Client: The target is the protein component of bacterial ribonuclease P, the enzyme that trims the 5′ ends of precursor tRNAs. Its sequence is: MTGRDRRPWRSLRHRSEFQKVYEHGVKKVGRLLVVYLLQADDTARAVVASRKVGGAVQRNRAKRLLREARLLGVLGDRDGVRSVSARFFPETGTQTSSRSAEERLWIVLVARHAILGASSREVQQELDRLLGEDAPAAAPLEHSRDAAHR

The starting design is a 73-residue minibinder: DDFDEADRAFNRFPLDKFIRALKRGNRSPRFLRDLRDFRDIFYPGDGDDFGAYGVSPDDARLLRRALREAARQ

Computed backbone of the complex, before any changes:
């Protein structure tokens, strides 16, 4: 209950925003999806399903799976968003924004074709894994972060 | 709507940028890796139909040739 992010994330809308994410974002590639992350001045998200996924019915299912994975996984929790943002965009000792880390993240989720054969749980698990992969799995600090989002 | 802009930004706009860079002669290893990664995410193997995104036949041939080169990297 504590830390659940109930605020609606803004939808990324403008071509310039997507260009920034594509060109400058941190990219993590999985079997089912790709994650792009960018430090920004607010929280925003988009889900993308290209023609590689299939026709309109298949793309709509893929987008639903991506939205569910974000809402139900680590990003569905303010502490989780803060942890992900800090993992990929650590502070360098200089404050450059008045917003906290969980208020400064753009995320784009891109479906890959294989997502069509996956369950909601599998998509959520892959998303959460990709969001944690930047640190080695054996790193001691990973254990304290897992405890924080229960 | 928002998803149409995202599809354009992650498909059509990158194709235009790759085509322009290829026409200027960019064949650097980093560029070819970026092109390969883009193709693997958005245009799987036998589904490289760039015409569906309004790419001309000449530009499509340029892309396919560059993708074959990138695959050898």
């Amino acid at each position: 209950m504590t830390g659940r992010d109930r605020r609606p994330w803004r939808s990324l809308r403008h071509r310039s925003e997507f260009q920034k994410v594509y060109e400058h974002g941190v990219k993590k590639v999985g079997r089912l999806l790709v994650v792009y992350l960018l430090q920004a001045d607010d929280t925003a998200r988009a889900v993308v399903a290209s023609r590689k996924v299939g026709g309109a019915v298949q793309r709509n299912r893929a987008k639903r799976l991506l939205r569910e994975a974000r809402l139900l996984g680590v990003l569905g929790d303010r502490d989780g968003v803060r942890s992900v943002s800090a993992r990929f965009f650590p502070e360098t000792g200089t404050q450059t924004s008045s917003r906290s880390a969980e208020e400064r993240l753009w995320i784009v989720l891109v479906a890959r074709h294989a997502i069509l054969g996956a369950s909601s749980r599998e998509v959520q698990q892959e998303l959460d894994r990709l969001l944690g992969e930047d640190a080695p799995a054996a790193a001691p600090l990973e254990h304290s972060r897992d405890a924080a989002h229960r | 709507d928002d998803f149409d802009e995202a599809d354009r930004a992650f498909n059509r706009f990158p194709l235009d940028k790759f085509i322009r860079a290829l026409k200027r002669g960019n064949r650097s290893p980093r560029f070819l890796r970026d092109l390969r990664d883009f193709r693997d995410i958005f245009y799987p193997g036998d589904g490289d139909d760039f015409g569906a995104y309004g790419v001309s036949p000449d530009d499509a041939r340029l892309l396919r040739r560059a993708l074959r080169e990138a695959a050898r990297q």

Where does it sit?

Consultant: Its first two helices cover a site formed by target strand residues V34, Y36, V108 and V110, beside a helix bearing F18 and Y22. A binder loop reaches target R51 and K52. All structures and outcomes here come from computed models of the complex, not from measurement.

Client: The first round makes N11H, D34E and D40E. Binder N11 grazes target S50, D34 has no steady partner, and D40 brushes target K52 and R112. Evaluate the set: predicted better binder, worse binder, or equivalent?

Consultant: A predicted better binder, so it becomes the parent sequence, the design that further replacements build on. H11, in helix 1, packs against target S50. In helix 2, E34 stays free and E40 grazes target K52. Binder F3 loses its contact with target V47, and K17 its salt bridge to target E23. The histidine ring may fill the space better, but no replacement is isolated.

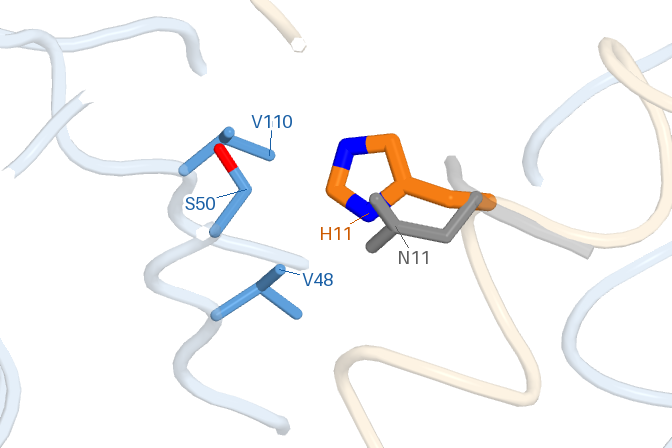
N11H near target V48, S50 and V110, with the old binder laid onto the new pose, the old side chain gray, the new one orange and target residues blue. In every panel, a dashed line is a polar contact in that particular model; a bond that most other predictions lack is treated as absent in the text.

Client: Binder E40 only grazes target K52. Would swapping the parent sequence for the E40S variant be expected to improve our hit?

Consultant: No, a predicted setback, so E40 stays. Serine just brushes target R112. It may be too short to serve this basic edge of the site, though such faint contacts explain little.

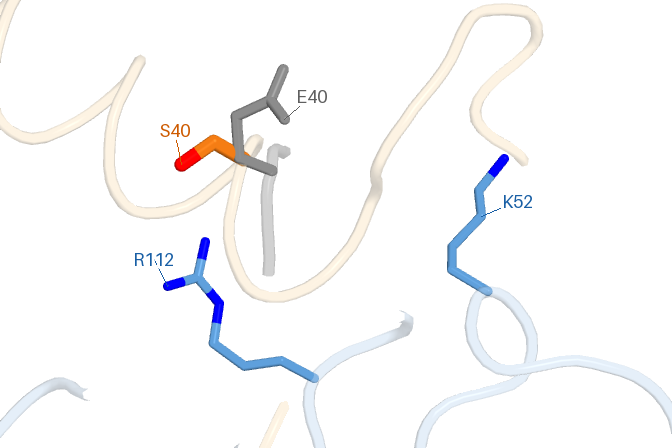
E40S beside target K52 and R112.

Client: D7, in binder helix 1, rests against target V48. If we swap in D7N, does the modelled binder hold on any differently?

Consultant: Yes, it is predicted to lose hold badly, and D7 stays. No reliable pose emerges, so there are no new contacts to read. Asparagine is about the size of aspartate but neutral, which suggests that the negative charge matters.

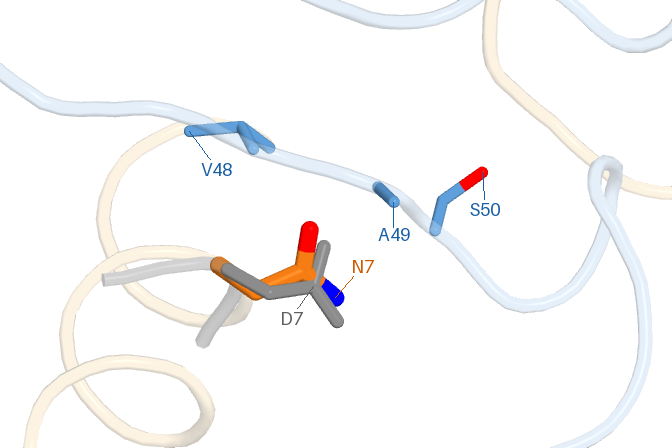
D7N beside target V48, A49 and S50.

Client: D7G removes that side chain from target V48, while Y53N replaces a loop tyrosine that skims target S50 and R51. Should the pair be considered a predicted gain-of-binding variant?

Consultant: No, it loses a great deal of predicted binding and cannot be placed with confidence. The parent sequence stands. Glycine drops the charge and tends to loosen helices, which fits a need for aspartate, but Y53N may contribute too.

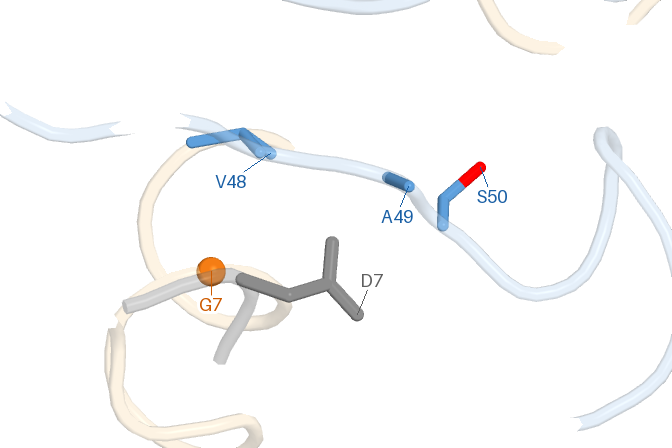
D7G beside target V48, A49 and S50.

Client: Binder loop residue D49 forms a salt bridge with target R51. True or false: relative to the parent sequence, D49H would favor predicted binding.

Consultant: False; it would be expected to disfavor binding, so D49 stays. H49 finds no steady partner, although binder I41 gains contact with target V29. A mostly neutral histidine probably cannot replace the carboxylate's attraction to arginine.

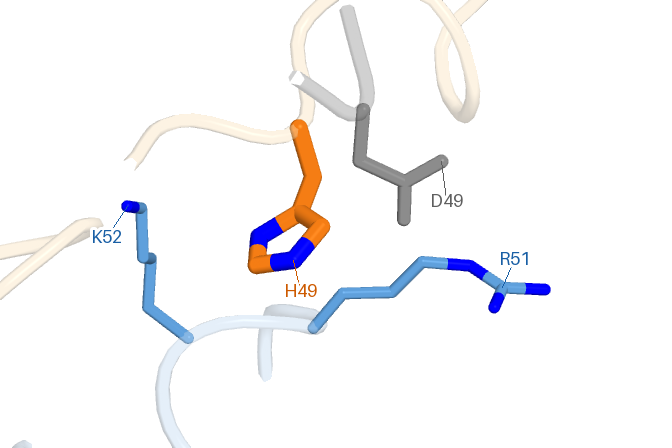
D49H near target R51 and K52, with the old binder laid onto the new pose.

Client: D16, in helix 1, lightly touches target R15. How does D16N evaluate: better, worse, or equivalent?

Consultant: Equivalent in the predictions, and it is not carried forward. N16 has no steady target contact. The aspartate's light touch apparently contributes little in this design.

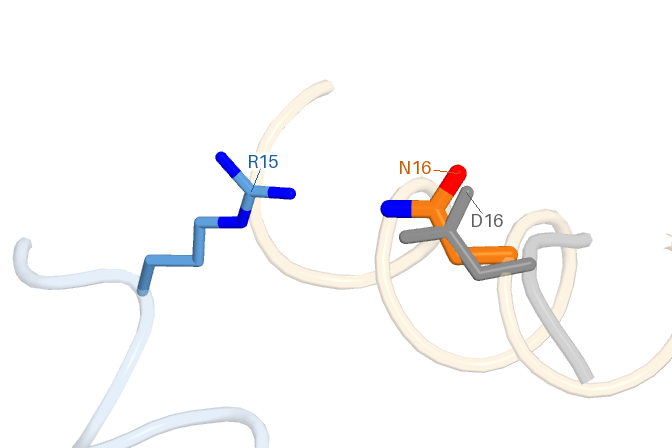
D16N beside target R15.

Client: P29R and E40L both fall in helix 2, where P29 has no steady target contact and E40 grazes target K52. Would trading the parent sequence for this variant improve our hit?

Consultant: No, a large predicted setback with no dependable pose, so neither is kept. Leucine may suit the charged surroundings poorly, or losing proline may disturb the start of the helix. The two effects cannot be separated.

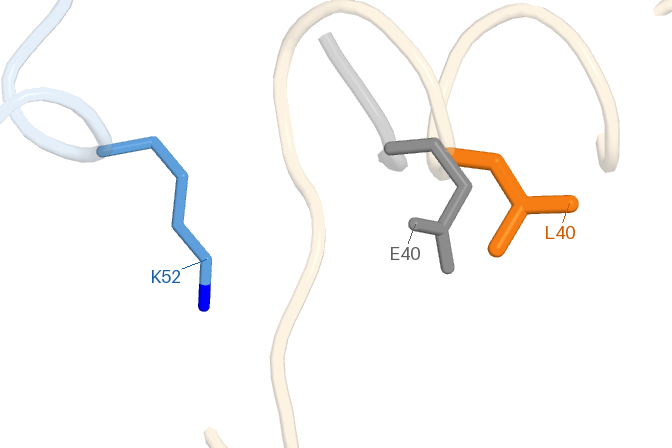
E40L beside target K52.

Client: S28, in the loop before helix 2, has no steady target partner. With S28Y swapped in, does the binder hold on any differently?

Consultant: Yes, its predicted hold is far weaker and its placement uncertain, so S28 stays. The contacts don't explain this. Serine often caps a helix, so a bulky tyrosine might upset the binder's own fold.

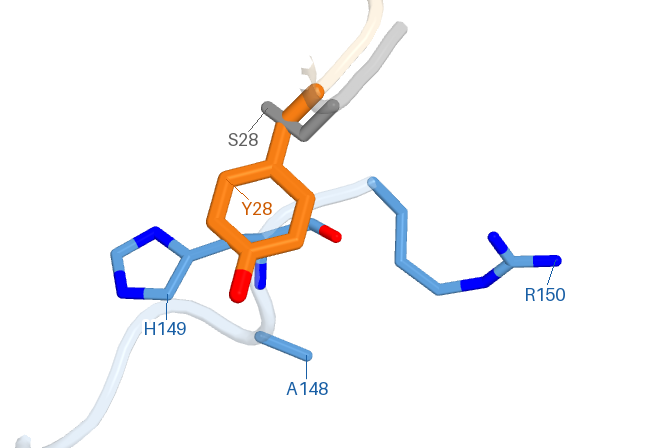
S28Y with target A148, H149 and R150, the variant laid onto the earlier design's pose.

Client: Binder F10, in helix 1, nestles among target F18, Y22, Y36, V48, V108 and V110, while loop residue N26 has no steady contact. Should F10V with N26S count as a gain-of-binding variant?

Consultant: No, predicted binding falls sharply, no trustworthy pose remains, and both are dropped. Valine probably leaves the hydrophobic pocket underfilled, though N26S cannot be excluded as a cause.

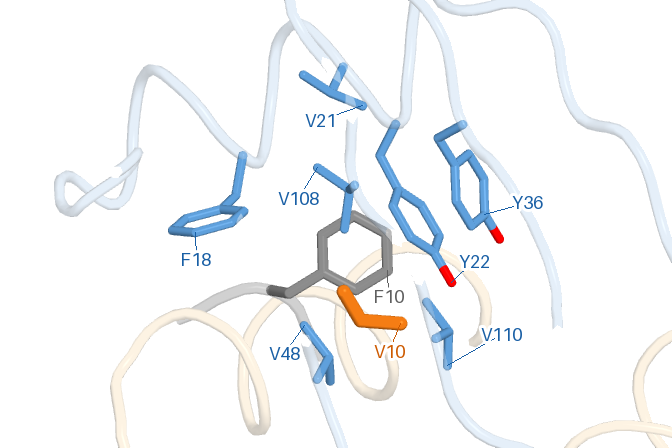
F10V among target F18, Y22, Y36, V48, V108 and V110.

Client: F13, in helix 1, lies against target R15, F18 and Q19, and F42, in helix 2, against target S50. True or false: F13V with F42Y would favor binding over the parent sequence.

Consultant: True, as predicted here, and this becomes the parent sequence. V13 meets target F18, Q19 and Y22. Y42 hydrogen-bonds to target Y36, makes a backbone hydrogen bond with S50 and leans on V110. Binder H11 gains target V48, while F10 loses target Y22. The added hydroxyl plausibly helps by supplying a polar partner while keeping the ring, but V13 may share the credit.

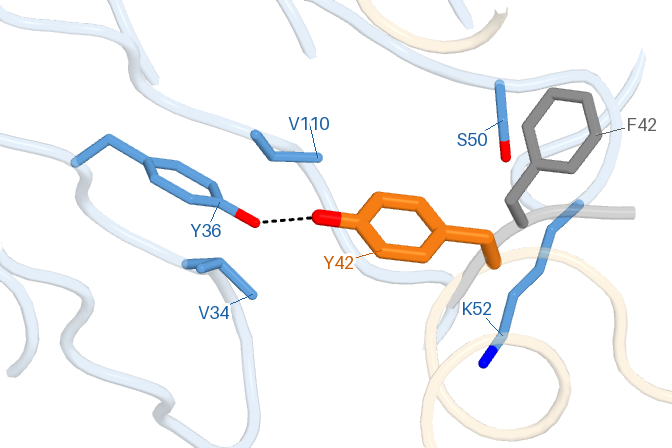
F42Y among target V34, Y36, S50, K52 and V110.

Client: Binder F10 now contacts target F18, Y36, V48, V108 and V110, and Y53 hydrogen-bonds to the backbone of target R51. Would moving to F10T with Y53L improve our hit?

Consultant: No, a severe predicted setback without a credible pose, so the parent sequence stands. Threonine is small and polar for that pocket, and leucine has no side-chain hydrogen bond to offer. Either loss could be responsible.

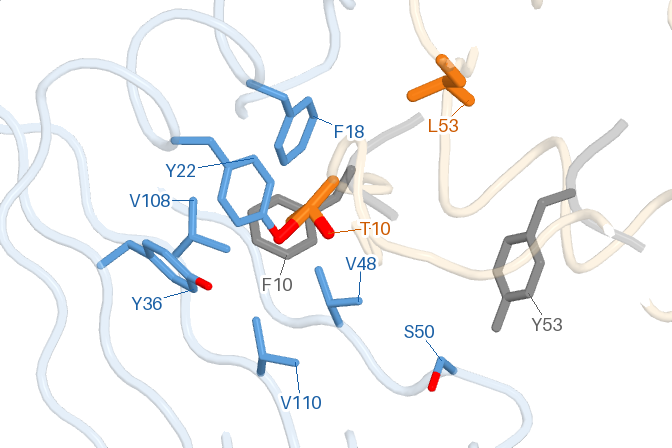
F10T and Y53L with target F18, Y22, Y36, V48, S50, V108 and V110.

Client: Binder E40 now brushes target K52 and R112. If we swap in E40K, does the hold change?

Consultant: Not really; the predicted hold is about the same, and E40 stays. K40 grazes target R112. Since charge reversal is tolerated where serine fared worse in an earlier parent sequence, a long polar side chain may matter more than its charge.

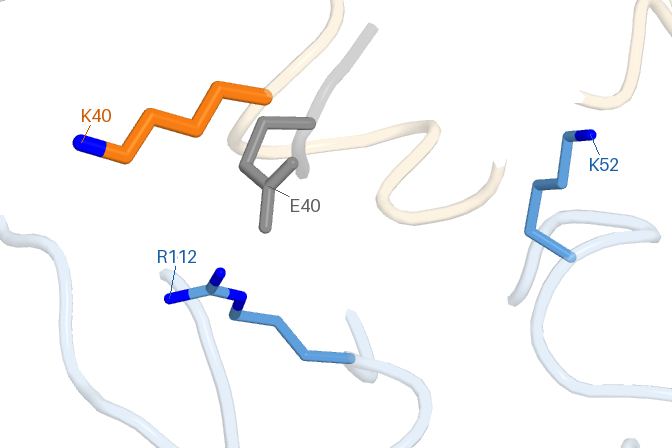
E40K beside target K52 and R112.

Client: D7F, V13A and F18A all alter helix 1. Binder D7 touches target V48, hydrogen-bonds to the A49 backbone and forms a salt bridge with K63. Binder V13 meets target F18, Q19 and Y22, and the binder's own F18 grazes target Y22. Is this a gain-of-binding variant?

Consultant: No, it loses predicted binding heavily, has no reliable pose and is set aside. Losing aspartate's polar bonds would fit the other replacements at position 7, but the alanines may also weaken packing at the interface and within the binder.

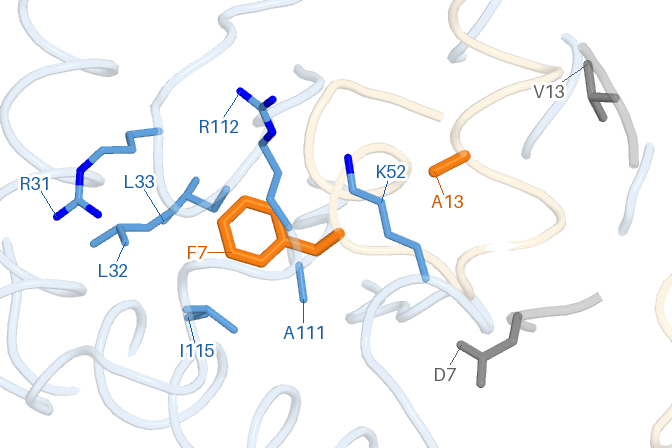
D7F and V13A with target R31, L32, L33, K52 and R112, the variant laid onto the earlier design's pose.

Client: D1, at the binder's tip, has no steady contact, and R12, in helix 1, skims target R15. True or false: D1E with R12M would favor binding.

Consultant: False; predicted binding would be essentially unaffected, and neither is kept. E1 stays free and M12 still skims target R15. Removing a positive charge near that arginine might seem useful, but the contact is probably too marginal.

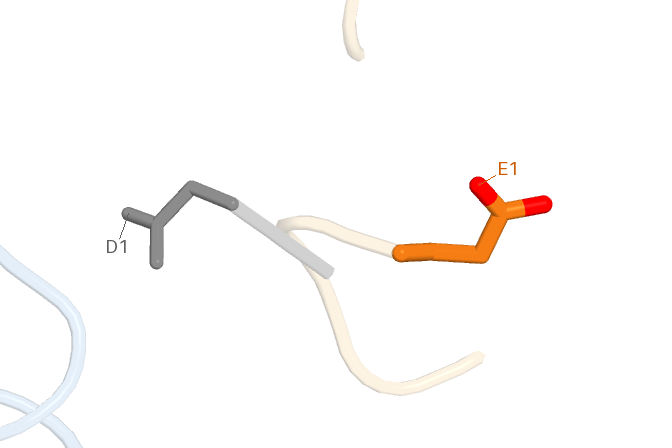
D1E, with the old binder laid onto the new pose and no target residue close enough to draw.

Client: P14, within helix 1, sits against target Y22. Evaluate P14I: better binder, worse binder, or equivalent?

Consultant: A predicted better binder, and the new parent sequence. I14 also sits against target Y22, binder F10 regains that tyrosine, and V13 and D16 both pack against target R15. Isoleucine restores the backbone amide hydrogen that proline lacks, so a more regular helix may seat this whole face better.

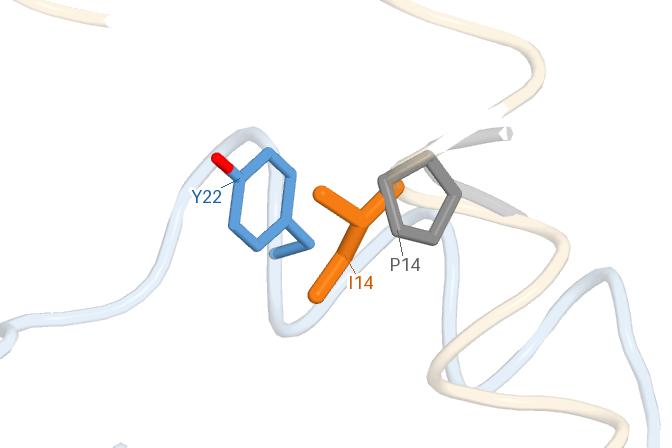
P14I beside target Y22.

Client: R8, also in helix 1, has no steady target contact. Would swapping the parent sequence for R8I improve our hit?

Consultant: No, it's predicted to be a lateral change, so R8 stays. I8 finds no partner either, and binder F10 loses target Y22. A hydrophobic side chain presumably gains nothing where it has no target surface to cover.

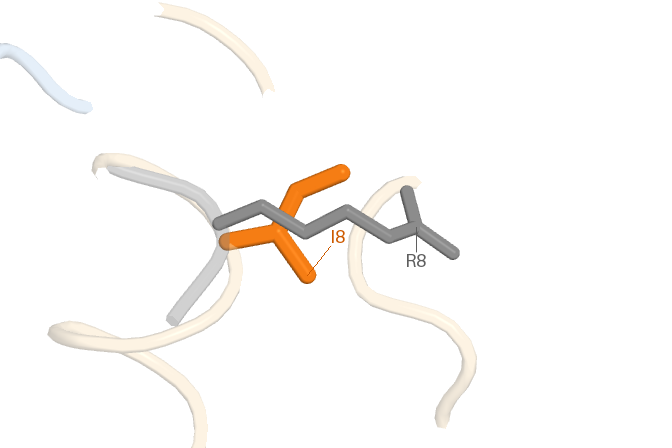
R8I, with no target residue close enough to draw.

Client: Binder D16 now packs against target R15 and forms a salt bridge with it, while I41, in helix 2, rests on target V34 and R112. With D16E and I41V, does the binder hold on any differently?

Consultant: Not really; the modelled hold is much as before, and the parent sequence stands. E16 keeps the bridge and V41 keeps both partners, probably because the chemistry changes so little. Binder D4, D7 and V13 lose contacts with target R59, A49 and R15 respectively, without evident net cost.

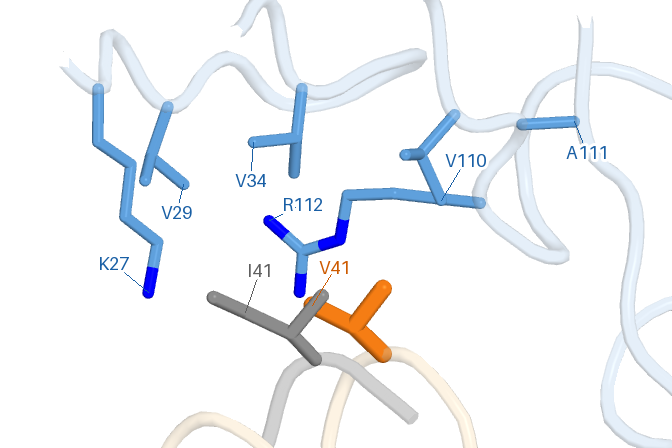
I41V near target V29, V34, V110 and R112.

Client: F3, in the binder's opening loop, just reaches target K63. Should F3L be considered a gain-of-binding variant?

Consultant: Yes, it gains predicted binding and becomes the parent sequence. The pose shifts, and L3 packs against target R59. Binder D1 takes over the salt bridge to that arginine from D4, and D7 loses its packing against target A49. The smaller leucine may let this acidic end settle better against the target's basic helix.

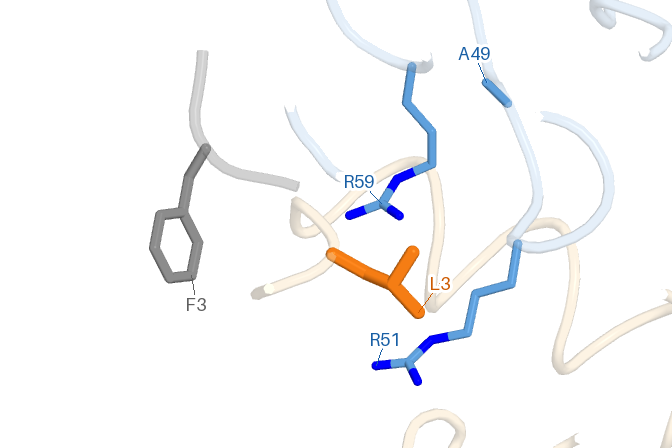
F3L near target A49, R51 and R59, with the old binder laid onto the new pose.

Client: Which design is best overall?

Consultant: The one carrying F3L, N11H, F13V, P14I, D34E, D40E and F42Y. It is predicted to bind far better than the start, with a confidently modelled interface: DDLDEADRAFHRVILDKFIRALKRGNRSPRFLRELRDFREIYYPGDGDDFGAYGVSPDDARLLRRALREAARQ

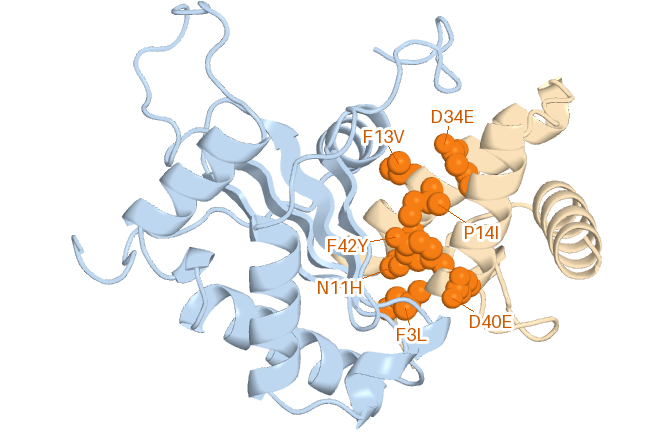
The whole final complex, with the target pale blue, the binder pale orange and side chains that differ from the start as orange spheres.

Client: What does this target want from a binder?

Consultant: The predictions favor a hydrophobic center with acidic residues around it. At the center, a large aromatic at binder position 10 fills the pocket between target F18, Y22 and the strands. Aliphatic residues at 13 and 14 cover target Y22, with isoleucine preferred to proline at 14, and one at 41 covers target V34. Binder H11 lies along target V48 to S50, and Y42 hydrogen-bonds to target Y36, though neither is assessed alone.

Around the center, they favor aspartate at binder position 7, facing target K63 and the A49 backbone, and leucine at 3, against target R59. Aspartate also beats histidine at 49, although its bridge to target R51 is not among the final contacts. Position 40 seems to suit a long polar side chain, while 1, 8, 12 and 16 tolerate the replacements tried.

The predictions argue against neutralizing D7 or putting tyrosine at 28, even though S28 has no steady target contact. Less certainly, because other replacements came along each time, they also argue against shrinking F10 or replacing Y53.